Interviewer: What is the target?

Designer: It is a short-chain dehydrogenase/reductase, or SDR, and the sequence may cover just one domain of it. The binder is a nanobody.

Interviewer: Here is the target sequence: MVHNAALVRPDRPGELSVRAHLDAWAVNVVGALTTTAHVAPGMARRGGGSFIVTGGMPEAKPEYVGLSLGKAGVRALVELLDKEYGPSGVHVATVTVAGPVAPGTPFDPDDIAEHYWRLHTQPRERWQREVVHSG

And here is the starting nanobody: QVQLQESGGGLVQAGGSLRLSCAASGSIFRIISGGWYRQAPGKQRELVAHSTSRGKIIYADSVKGRFTISRDNAKNTVYLQMNSLKPEDTAVYYCNALIEITRNTAKYYWGQGTQVTVSS

The predicted pose of the binder on its target:
Amino acid sequence: MVHNAALVRPDRPGELSVRAHLDAWAVNVVGALTTTAHVAPGMARRGGGSFIVTGGMPEAKPEYVGLSLGKAGVRALVELLDKEYGPSGVHVATVTVAGPVAPGTPFDPDDIAEHYWRLHTQPRERWQREVVHSG
Amino acid sequence: QVQLQESGGGLVQAGGSLRLSCAASGSIFRIISGGWYRQAPGKQRELVAHSTSRGKIIYADSVKGRFTISRDNAKNTVYLQMNSLKPEDTAVYYCNALIEITRNTAKYYWGQGTQVTVSS
């Protein structure tokens, strides 16, 4: 399963209201958490599966405060979900995309998609929690 | 360690042709995708051609019909055939590639660049 939901909104420190930051966090992080919590127990009962979250912002940027915080939250979320569901055979991972997805660039969606297939097919002894597509 | 090495650059007259090669070496299973980008002095790096992992090929409008990207997976090499060269094609040309380094792991690499100079 692949989770790609994100709220991409530029902001500088202090520009967004508290409510706008909470809304961004709900989309960028909590959505992945609630989806995983609903599907991962069933994957574990069926003998395993994979849950892959699209990450980004490997470095925080002051022109994207809300998104930077959300993508850091995704990295932490993947770590904790791996600890919770990994022992049951569920591969929880993130693909960290370090730039804007666009055709005909080093961030072509076809090329980025290769990481998801490879994560899905990794044997348990070779599981990665994070793959960085640096472009 | 994986390295990309460009070759085939040089000086050519306008209207001429060059073939650039980008050879991948090191612990490599295969090239999954490849591309060519160029940078003229004082300008940003720009797309020339990109061959995606699914075989889609994208060219910059300025080179369409004149340049052809290809791959030889047996030789772990990406090529750029450049025909009908113009002085405006003068730049450092960089290759990149998404490379399968193990059966389940792929990583993106850049070459060091090769100079192409087209004289009028």
């Amino acid at each position: 399963m692949v989770h790609n939901a994100a709220l991409v909104r530029p902001d500088r420190p202090g520009e967004l209201s508290v409510r706008a930051h909470l809304d961004a966090w709900a989309v960028n992080v909590v959505g992945a958490l609630t989806t995983t919590a609903h599907v991962a127990p069933g994957m574990a009962r069926r003998g395993g599966g994979s849950f892959i979250v699209t990450g980004g912002m490997p470095e925080a940027k002051p022109e994207y405060v809300g998104l930077s915080l959300g993508k850091a939250g995704v990295r932490a979320l993947v770590e904790l979900l791996d600890k919770e569901y990994g022992p049951s055979g569920v591969h929880v991972a993130t693909v960290t995309v370090a730039g804007p997805v666009a055709p005909g660039t080093p961030f072509d969606p076809d090329d980025i998609a290769e990481h998801y297939w490879r994560l899905h097919t990794q044997p348990r002894e070779r599981w990665q929690r994070e793959v960085v597509h640096s472009g | 360690q994986v390295q990309l090495q460009e070759s085939g650059g040089g000086l050519v007259q306008a209207g001429g042709s060059l073939r650039l090669s980008c050879a991948a070496s090191g612990s490599i299973f295969r090239i999954i995708s490849g591309g060519w980008y160029r940078q003229a002095p004082g300008k940003q790096r720009e797309l020339v051609a990109h061959s995606t992992s699914r075989g889609k090929i994208i060219y910059a409008d300025s080179v369409k019909g004149r340049f052809t990207i290809s791959r030889d997976n047996a030789k772990n090499t990406v090529y750029l055939q450049m025909n009908s060269l113009k002085p405006e094609d003068t730049a450092v040309y960089y290759c990149n590639a998404l490379i399968e380094i193990t059966r389940n792991t792929a990583k993106y690499y850049w070459g060091q660049g090769t100079q192409v100079t087209v004289s009028s």

Where is the site?

Designer: It centres on a target helix carrying Asp110, Asp111, Glu114, His115, Arg118 and Thr121. Around it lie loop residues from Pro103 to Asp108 and from Gln122 to Gln128, plus the chain's end, His133 to Gly135. Nanobody numbering is sequential, without an antibody scheme. Every structure and outcome here is computed, with predicted interface scores standing in for measured affinities.

Interviewer: The best design so far serves as the template, beginning with the starting nanobody. What happens with Thr102 to Ile and Tyr108 to Glu, both in CDR3?

Designer: The modelled interaction gets much weaker, and no reliable pose emerges. The binder's Thr102 has no lasting contact, but its Tyr108 lies against the target's Pro106, His133 and Gly135. Replacing that ring with a charge is the likelier cause, though the pairing leaves this unproven.

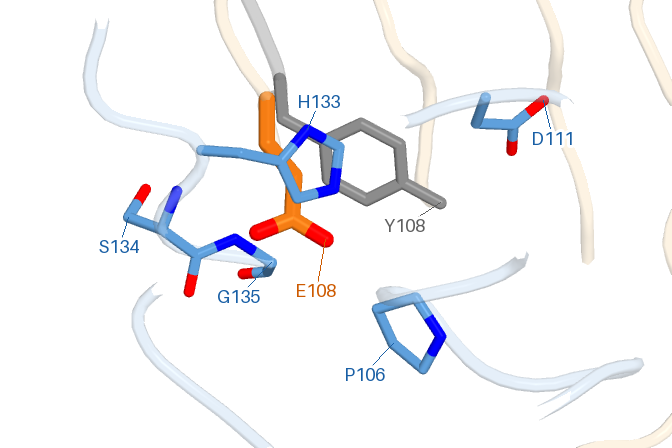
Tyr108 to Glu, laid onto the template's pose near the target's Pro106, His133 and Gly135, with the old side chain gray, the new one orange and target residues blue. Each close-up shows one of several predicted models, with close polar atoms joined by dashes; the text counts only contacts that most of the models share.

Interviewer: What about Thr102 to Asp with Thr105 to Tyr, also in CDR3?

Designer: This mutant is inferior by the score. Binder position 102 still makes no steady contact. The binder's Thr105 grazes the target's Arg118, Gln122 and Gln128, while tyrosine grazes only Gln128. The binder's Asn104 also loses its hydrogen bond to the target's Thr121, so the loop may be sitting less well.

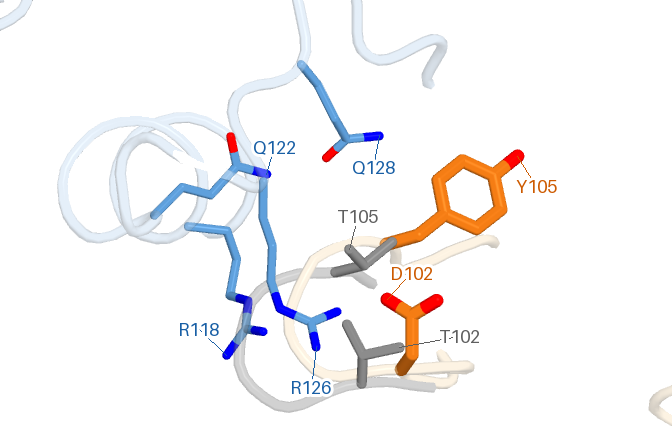
Thr105 to Tyr and Thr102 to Asp, with the target's Arg118, Gln122, Arg126 and Gln128.

Interviewer: And Ile99 to Leu with Asn104 to Tyr, in the same loop?

Designer: Together they are predicted to strengthen binding, and this mutant becomes the template. Neither residue at binder position 99 holds a contact. Tyr104 gives up the asparagine's hydrogen bond to the target's Thr121, keeps the backbone bond and packing with Gln122, and reaches Pro123 and Arg126. An aromatic ring suits proline and the long arginine side chain, which plausibly explains the gain, although neither substitution is tested alone.

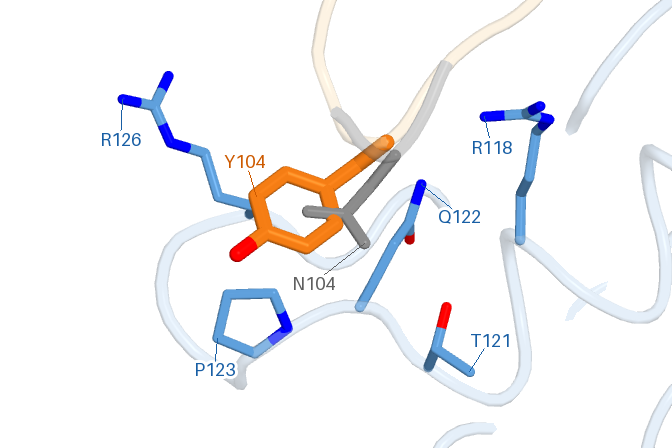
Asn104 to Tyr, with the target's Thr121, Gln122, Pro123 and Arg126.

Interviewer: How does Ile32 to Leu fare in CDR1?

Designer: The modelled interaction gets stronger, so Leu32 joins the template. Both side chains rest against the target's Glu114 and Arg118, and the binder's Tyr37 actually loses a hydrogen bond to the backbone of the target's Gly104. The contacts don't explain the gain, though leucine's different branching may fit better.

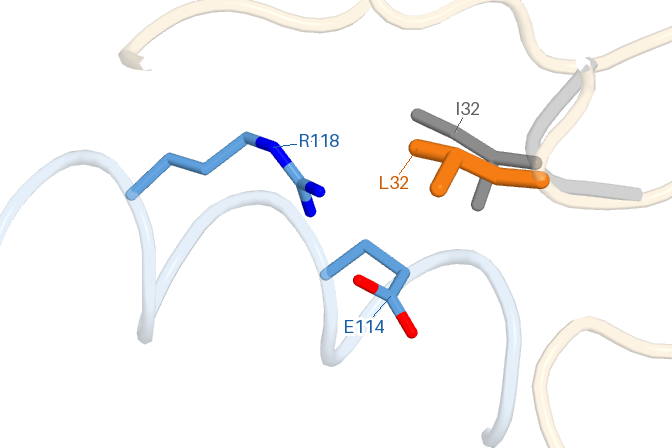
Ile32 to Leu, with the target's Glu114 and Arg118.

Interviewer: What does Ser53 to Thr do in CDR2?

Designer: It is predicted to weaken binding greatly. The binder's Ser53 hydrogen-bonds to the target's Glu114 and the backbone of Asp110, while its own backbone bonds to Asp111. Threonine loses all of these and lies against the target's Arg118 in a shifted pose. The binder's Arg54 gains a salt bridge to the target's Glu114, but its Ser33 loses a hydrogen bond to Asp111. I infer that there is little room even for an added methyl group.

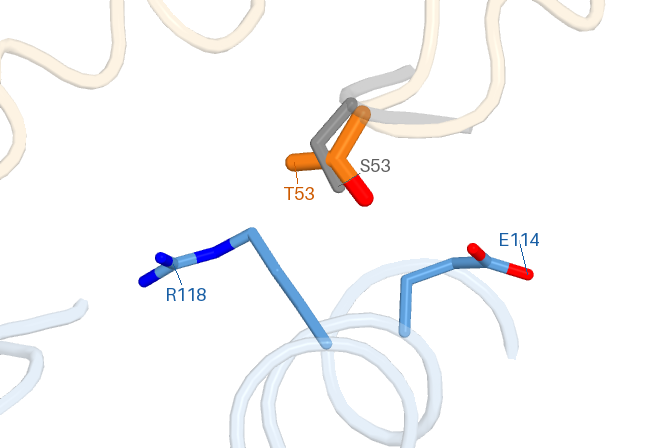
Ser53 to Thr, with the template laid onto the mutant's pose beside the target's Glu114 and Arg118.

Interviewer: Suppose Ser53 to Arg comes with Ser33 to Ala in CDR1?

Designer: By the score, that is far inferior. The binder's Ala33 lacks the hydroxyl that bonds to the target's Asp111. Its Arg53 forms a salt bridge with the target's Glu114, but loses the bond to the Asp110 backbone and brings positive charge near Arg118. Either substitution could be responsible, and the new salt bridge does not rescue the pair.

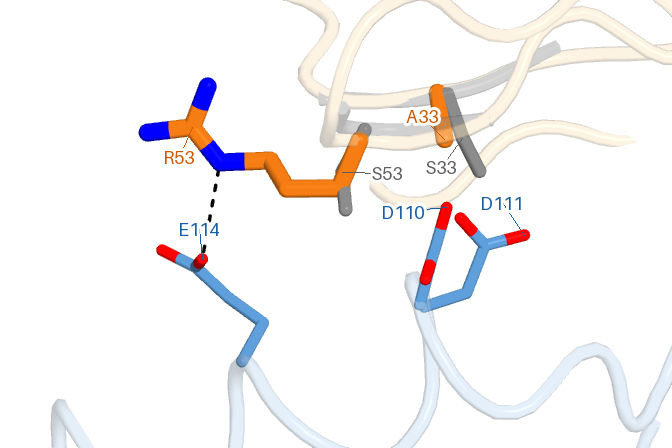
Ser53 to Arg and Ser33 to Ala, with the target's Asp110, Asp111 and Glu114.

Interviewer: What about His50 to Leu in CDR2?

Designer: Predicted binding weakens sharply, and the model cannot place the nanobody with confidence. The binder's His50 hydrogen-bonds to the target's Asp111. Leucine cannot do that, and would probably leave a nonpolar group beside the carboxylate.

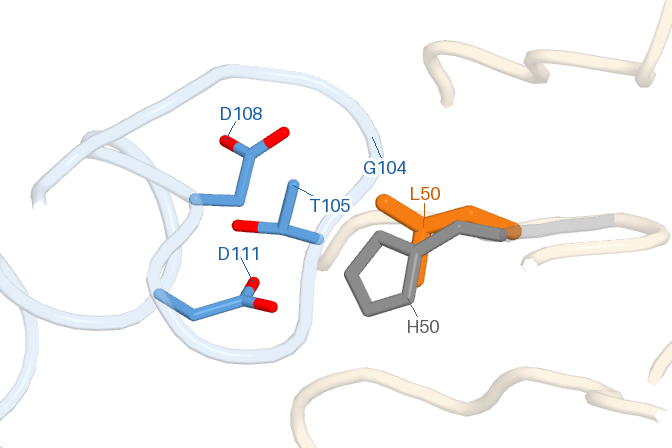
His50 to Leu, laid onto the template's pose near the target's Asp108 and Asp111.

Interviewer: And Asn96 to Gln, at the base of CDR3?

Designer: The modelled interaction becomes far weaker. The binder's Asn96 only brushes the target's Pro106, and glutamine makes no steady contact. So small a change in contacts doesn't account for so large a loss.

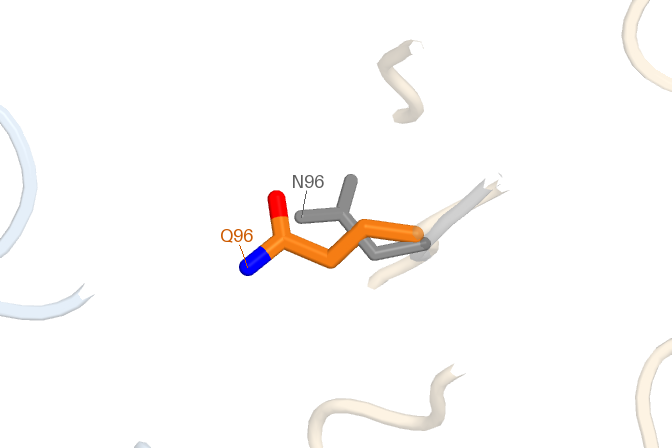
Asn96 to Gln, with the template laid onto the mutant's pose and no target residue close enough to draw.

Interviewer: What comes of Thr52 to Phe in CDR2?

Designer: Predicted binding is about unchanged, and the template keeps threonine. The binder's Thr52 touches the target's Asp108 and Asp110 and hydrogen-bonds to the latter. Phenylalanine drops that bond and lies against the target's Gly104, Thr105 and Asp108. The binder's Lys56 gains a salt bridge to the target's Asp108, and its Ser53 gains a hydrogen bond to Asp111, while its His50 loses one. With some packing lost nearby too, the exchanges seem to cancel.

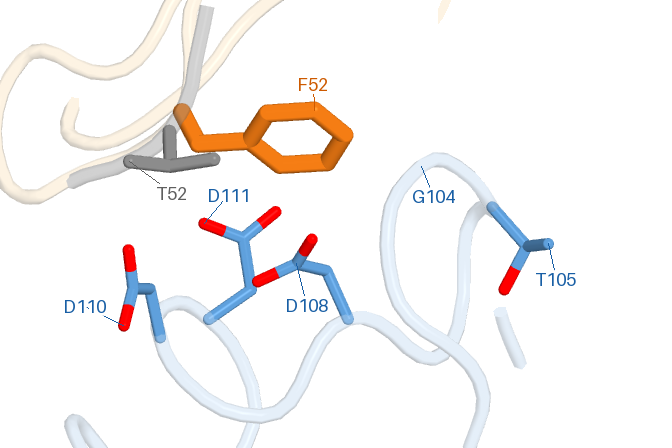
Thr52 to Phe, with the target's Gly104, Thr105, Asp108 and Asp110.

Interviewer: How about Ala106 to Val in CDR3?

Designer: It is predicted to weaken binding. The binder's Ala106 only skims the target's His115 and Arg118, whereas valine presses against both and against Glu114. New hydrogen bonds appear elsewhere, but the binder's Leu32 loses its contact with the target's Arg118. The added bulk may disturb its neighbours, so more contact need not mean a better fit.

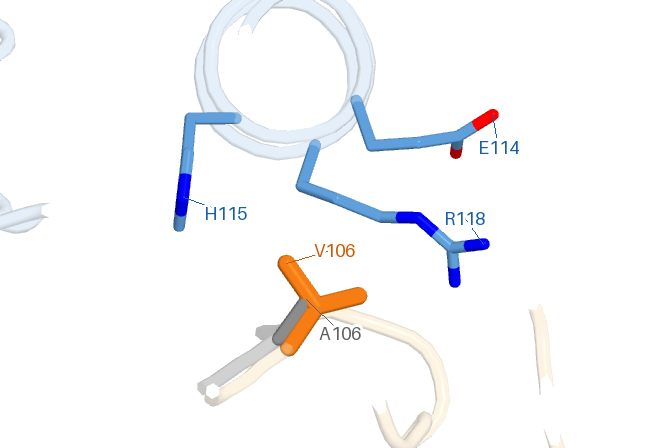
Ala106 to Val, with the target's Glu114, His115 and Arg118.

Interviewer: What if Leu32 to Phe in CDR1 is combined with Arg54 to Phe in CDR2?

Designer: That mutant is far inferior by the score and adopts a different pose. The binder's Leu32 normally meets the target's Glu114 and Arg118, and its Arg54 meets Asp110. Now Phe32 lies on the target's Arg118 and Gln128, and Phe54 on Arg118 and Thr121. Both leave their acidic partners, perhaps because the rings fit poorly there, but their effects can't be separated.

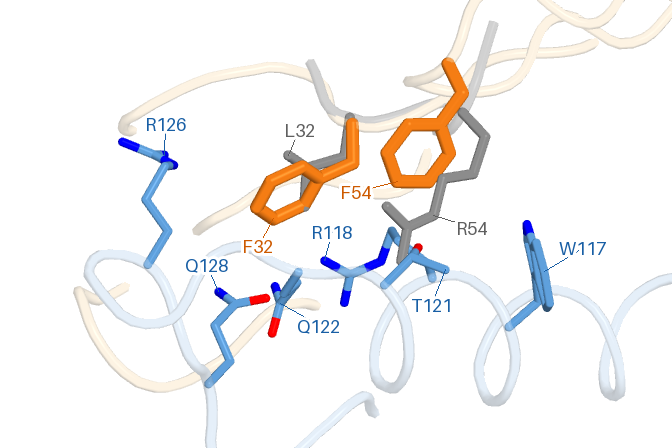
Leu32 to Phe and Arg54 to Phe, with the template laid onto the mutant's pose near the target's Arg118, Thr121 and Gln128.

Interviewer: And Ser33 to Lys with Arg54 to His, in those same loops?

Designer: The modelled interaction weakens greatly, leaving no dependable pose. The substitutions replace the binder's Ser33, which bonds to the target's Asp111, and its Arg54, which rests on Asp110. Lysine complements an acid in charge but may be too long for a serine's place, and histidine lacks arginine's reach and is mostly neutral. Either could matter.

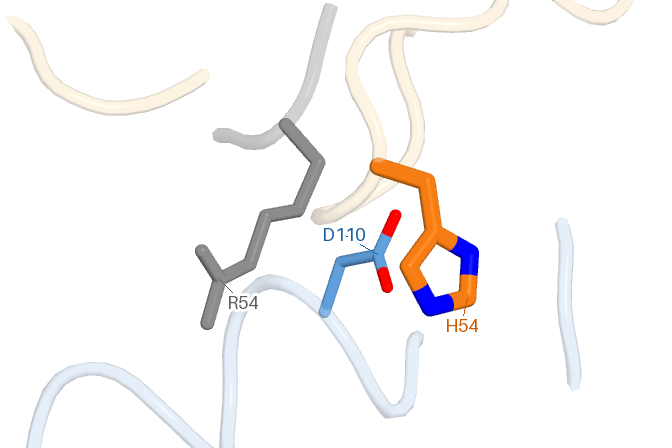
Arg54 to His, laid onto the template's pose beside the target's Asp110.

Interviewer: What happens with His50 to Gly in CDR2 and Glu100 to Asp in CDR3?

Designer: A large weakening of binding is predicted. The binder's Gly50 has no side chain to bond to the target's Asp111. Its Asp100, shorter than glutamate, loses the salt bridge to the target's Arg118 and hydrogen-bonds to Gln128 instead. Contacts from the binder's Tyr37, Ile58 and Trp110 go too. Both substitutions remove a polar link, so both are suspects.

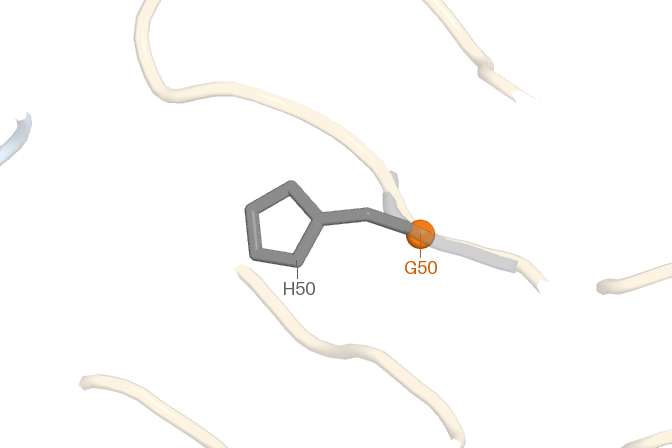
His50 to Gly, with the template laid onto the mutant's pose and no target residue close enough to draw.

Interviewer: What about Leu98 to Gly with Tyr104 to Thr, in CDR3?

Designer: The pair is far inferior by the score, and the pose is uncertain. The binder's Leu98 lies against the target's Asp111 and Glu114, and its Tyr104 covers Thr121, Gln122, Pro123 and Arg126. Shrinking both probably removes much packing, and glycine may loosen the loop, though neither effect is isolated.

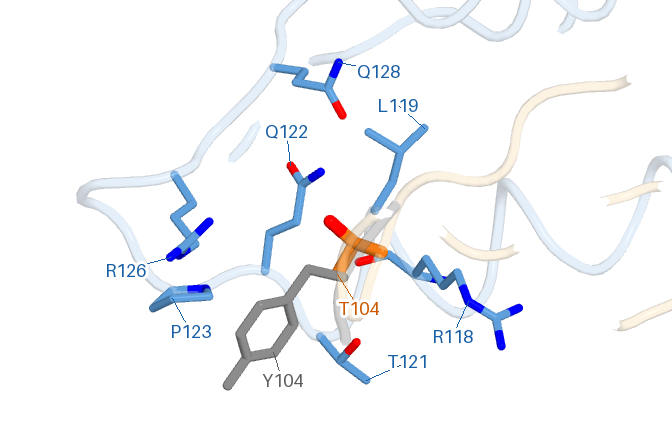
Tyr104 to Thr, laid onto the template's pose near the target's Thr121, Gln122, Pro123 and Arg126.

Interviewer: And Glu100 to Tyr in CDR3?

Designer: The modelled interaction gets much weaker. The binder's Glu100 packs against the target's Arg118 and forms a salt bridge with it. Tyrosine touches and hydrogen-bonds to both His115 and Arg118, but carries no charge, and the binder's Leu32 loses contact with the target's Glu114 and Arg118. As with aspartate here, the salt bridge is gone, which suggests that both charge and reach count.

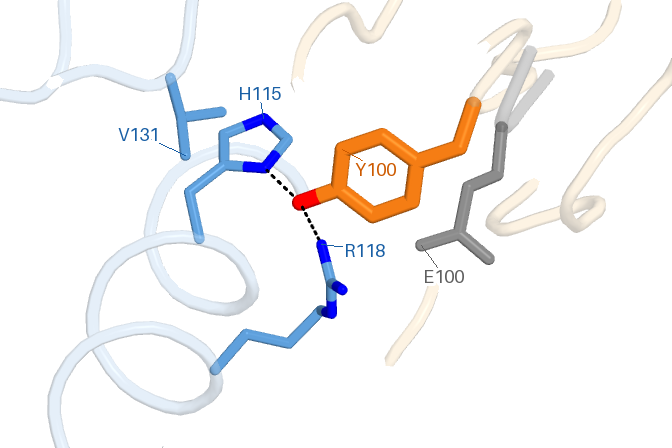
Glu100 to Tyr, with the template laid onto the mutant's pose near the target's His115 and Arg118.

Interviewer: Which design comes out best overall?

Designer: The one carrying Ile32 to Leu, Ile99 to Leu and Asn104 to Tyr. It is far superior to the start by the score, and its interface is predicted with confidence.

Its sequence is: QVQLQESGGGLVQAGGSLRLSCAASGSIFRILSGGWYRQAPGKQRELVAHSTSRGKIIYADSVKGRFTISRDNAKNTVYLQMNSLKPEDTAVYYCNALLEITRYTAKYYWGQGTQVTVSS

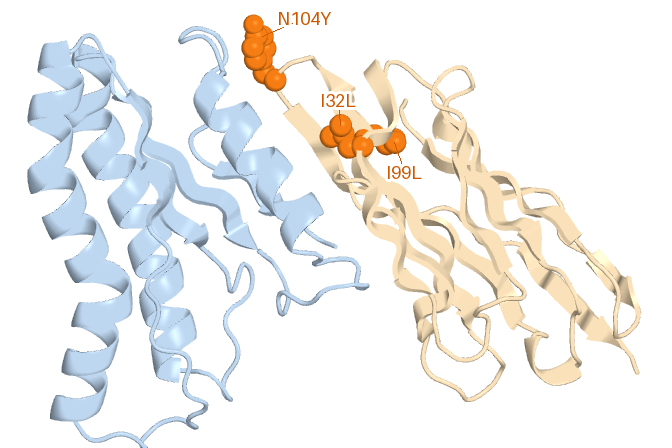
The whole final complex, with the target pale blue, the binder pale orange and side chains that differ from the start as orange spheres.

Interviewer: So what does this target want from a binder?

Designer: The predictions favor compact hydrogen-bonding side chains facing the target's Asp110, Asp111 and Glu114. That means the binder's Ser53 and His50, and probably Ser33, which is only changed in pairs. At the target's Arg118, they favor the binder's Glu100 for its salt bridge, with Leu32 packed alongside.

Less directly, they support the binder's Leu98 against the helix and its aromatic rings on the flanks: Tyr104 over the target's Gln122, Pro123 and Arg126, and Tyr108 over Pro106, His133 and Gly135. Binder position 52 accepts either threonine or phenylalanine.

They argue against enlarging the binder's Ser53, Asn96 or Ala106, making its position 50 nonpolar, or trading the Glu100 salt bridge for other contacts.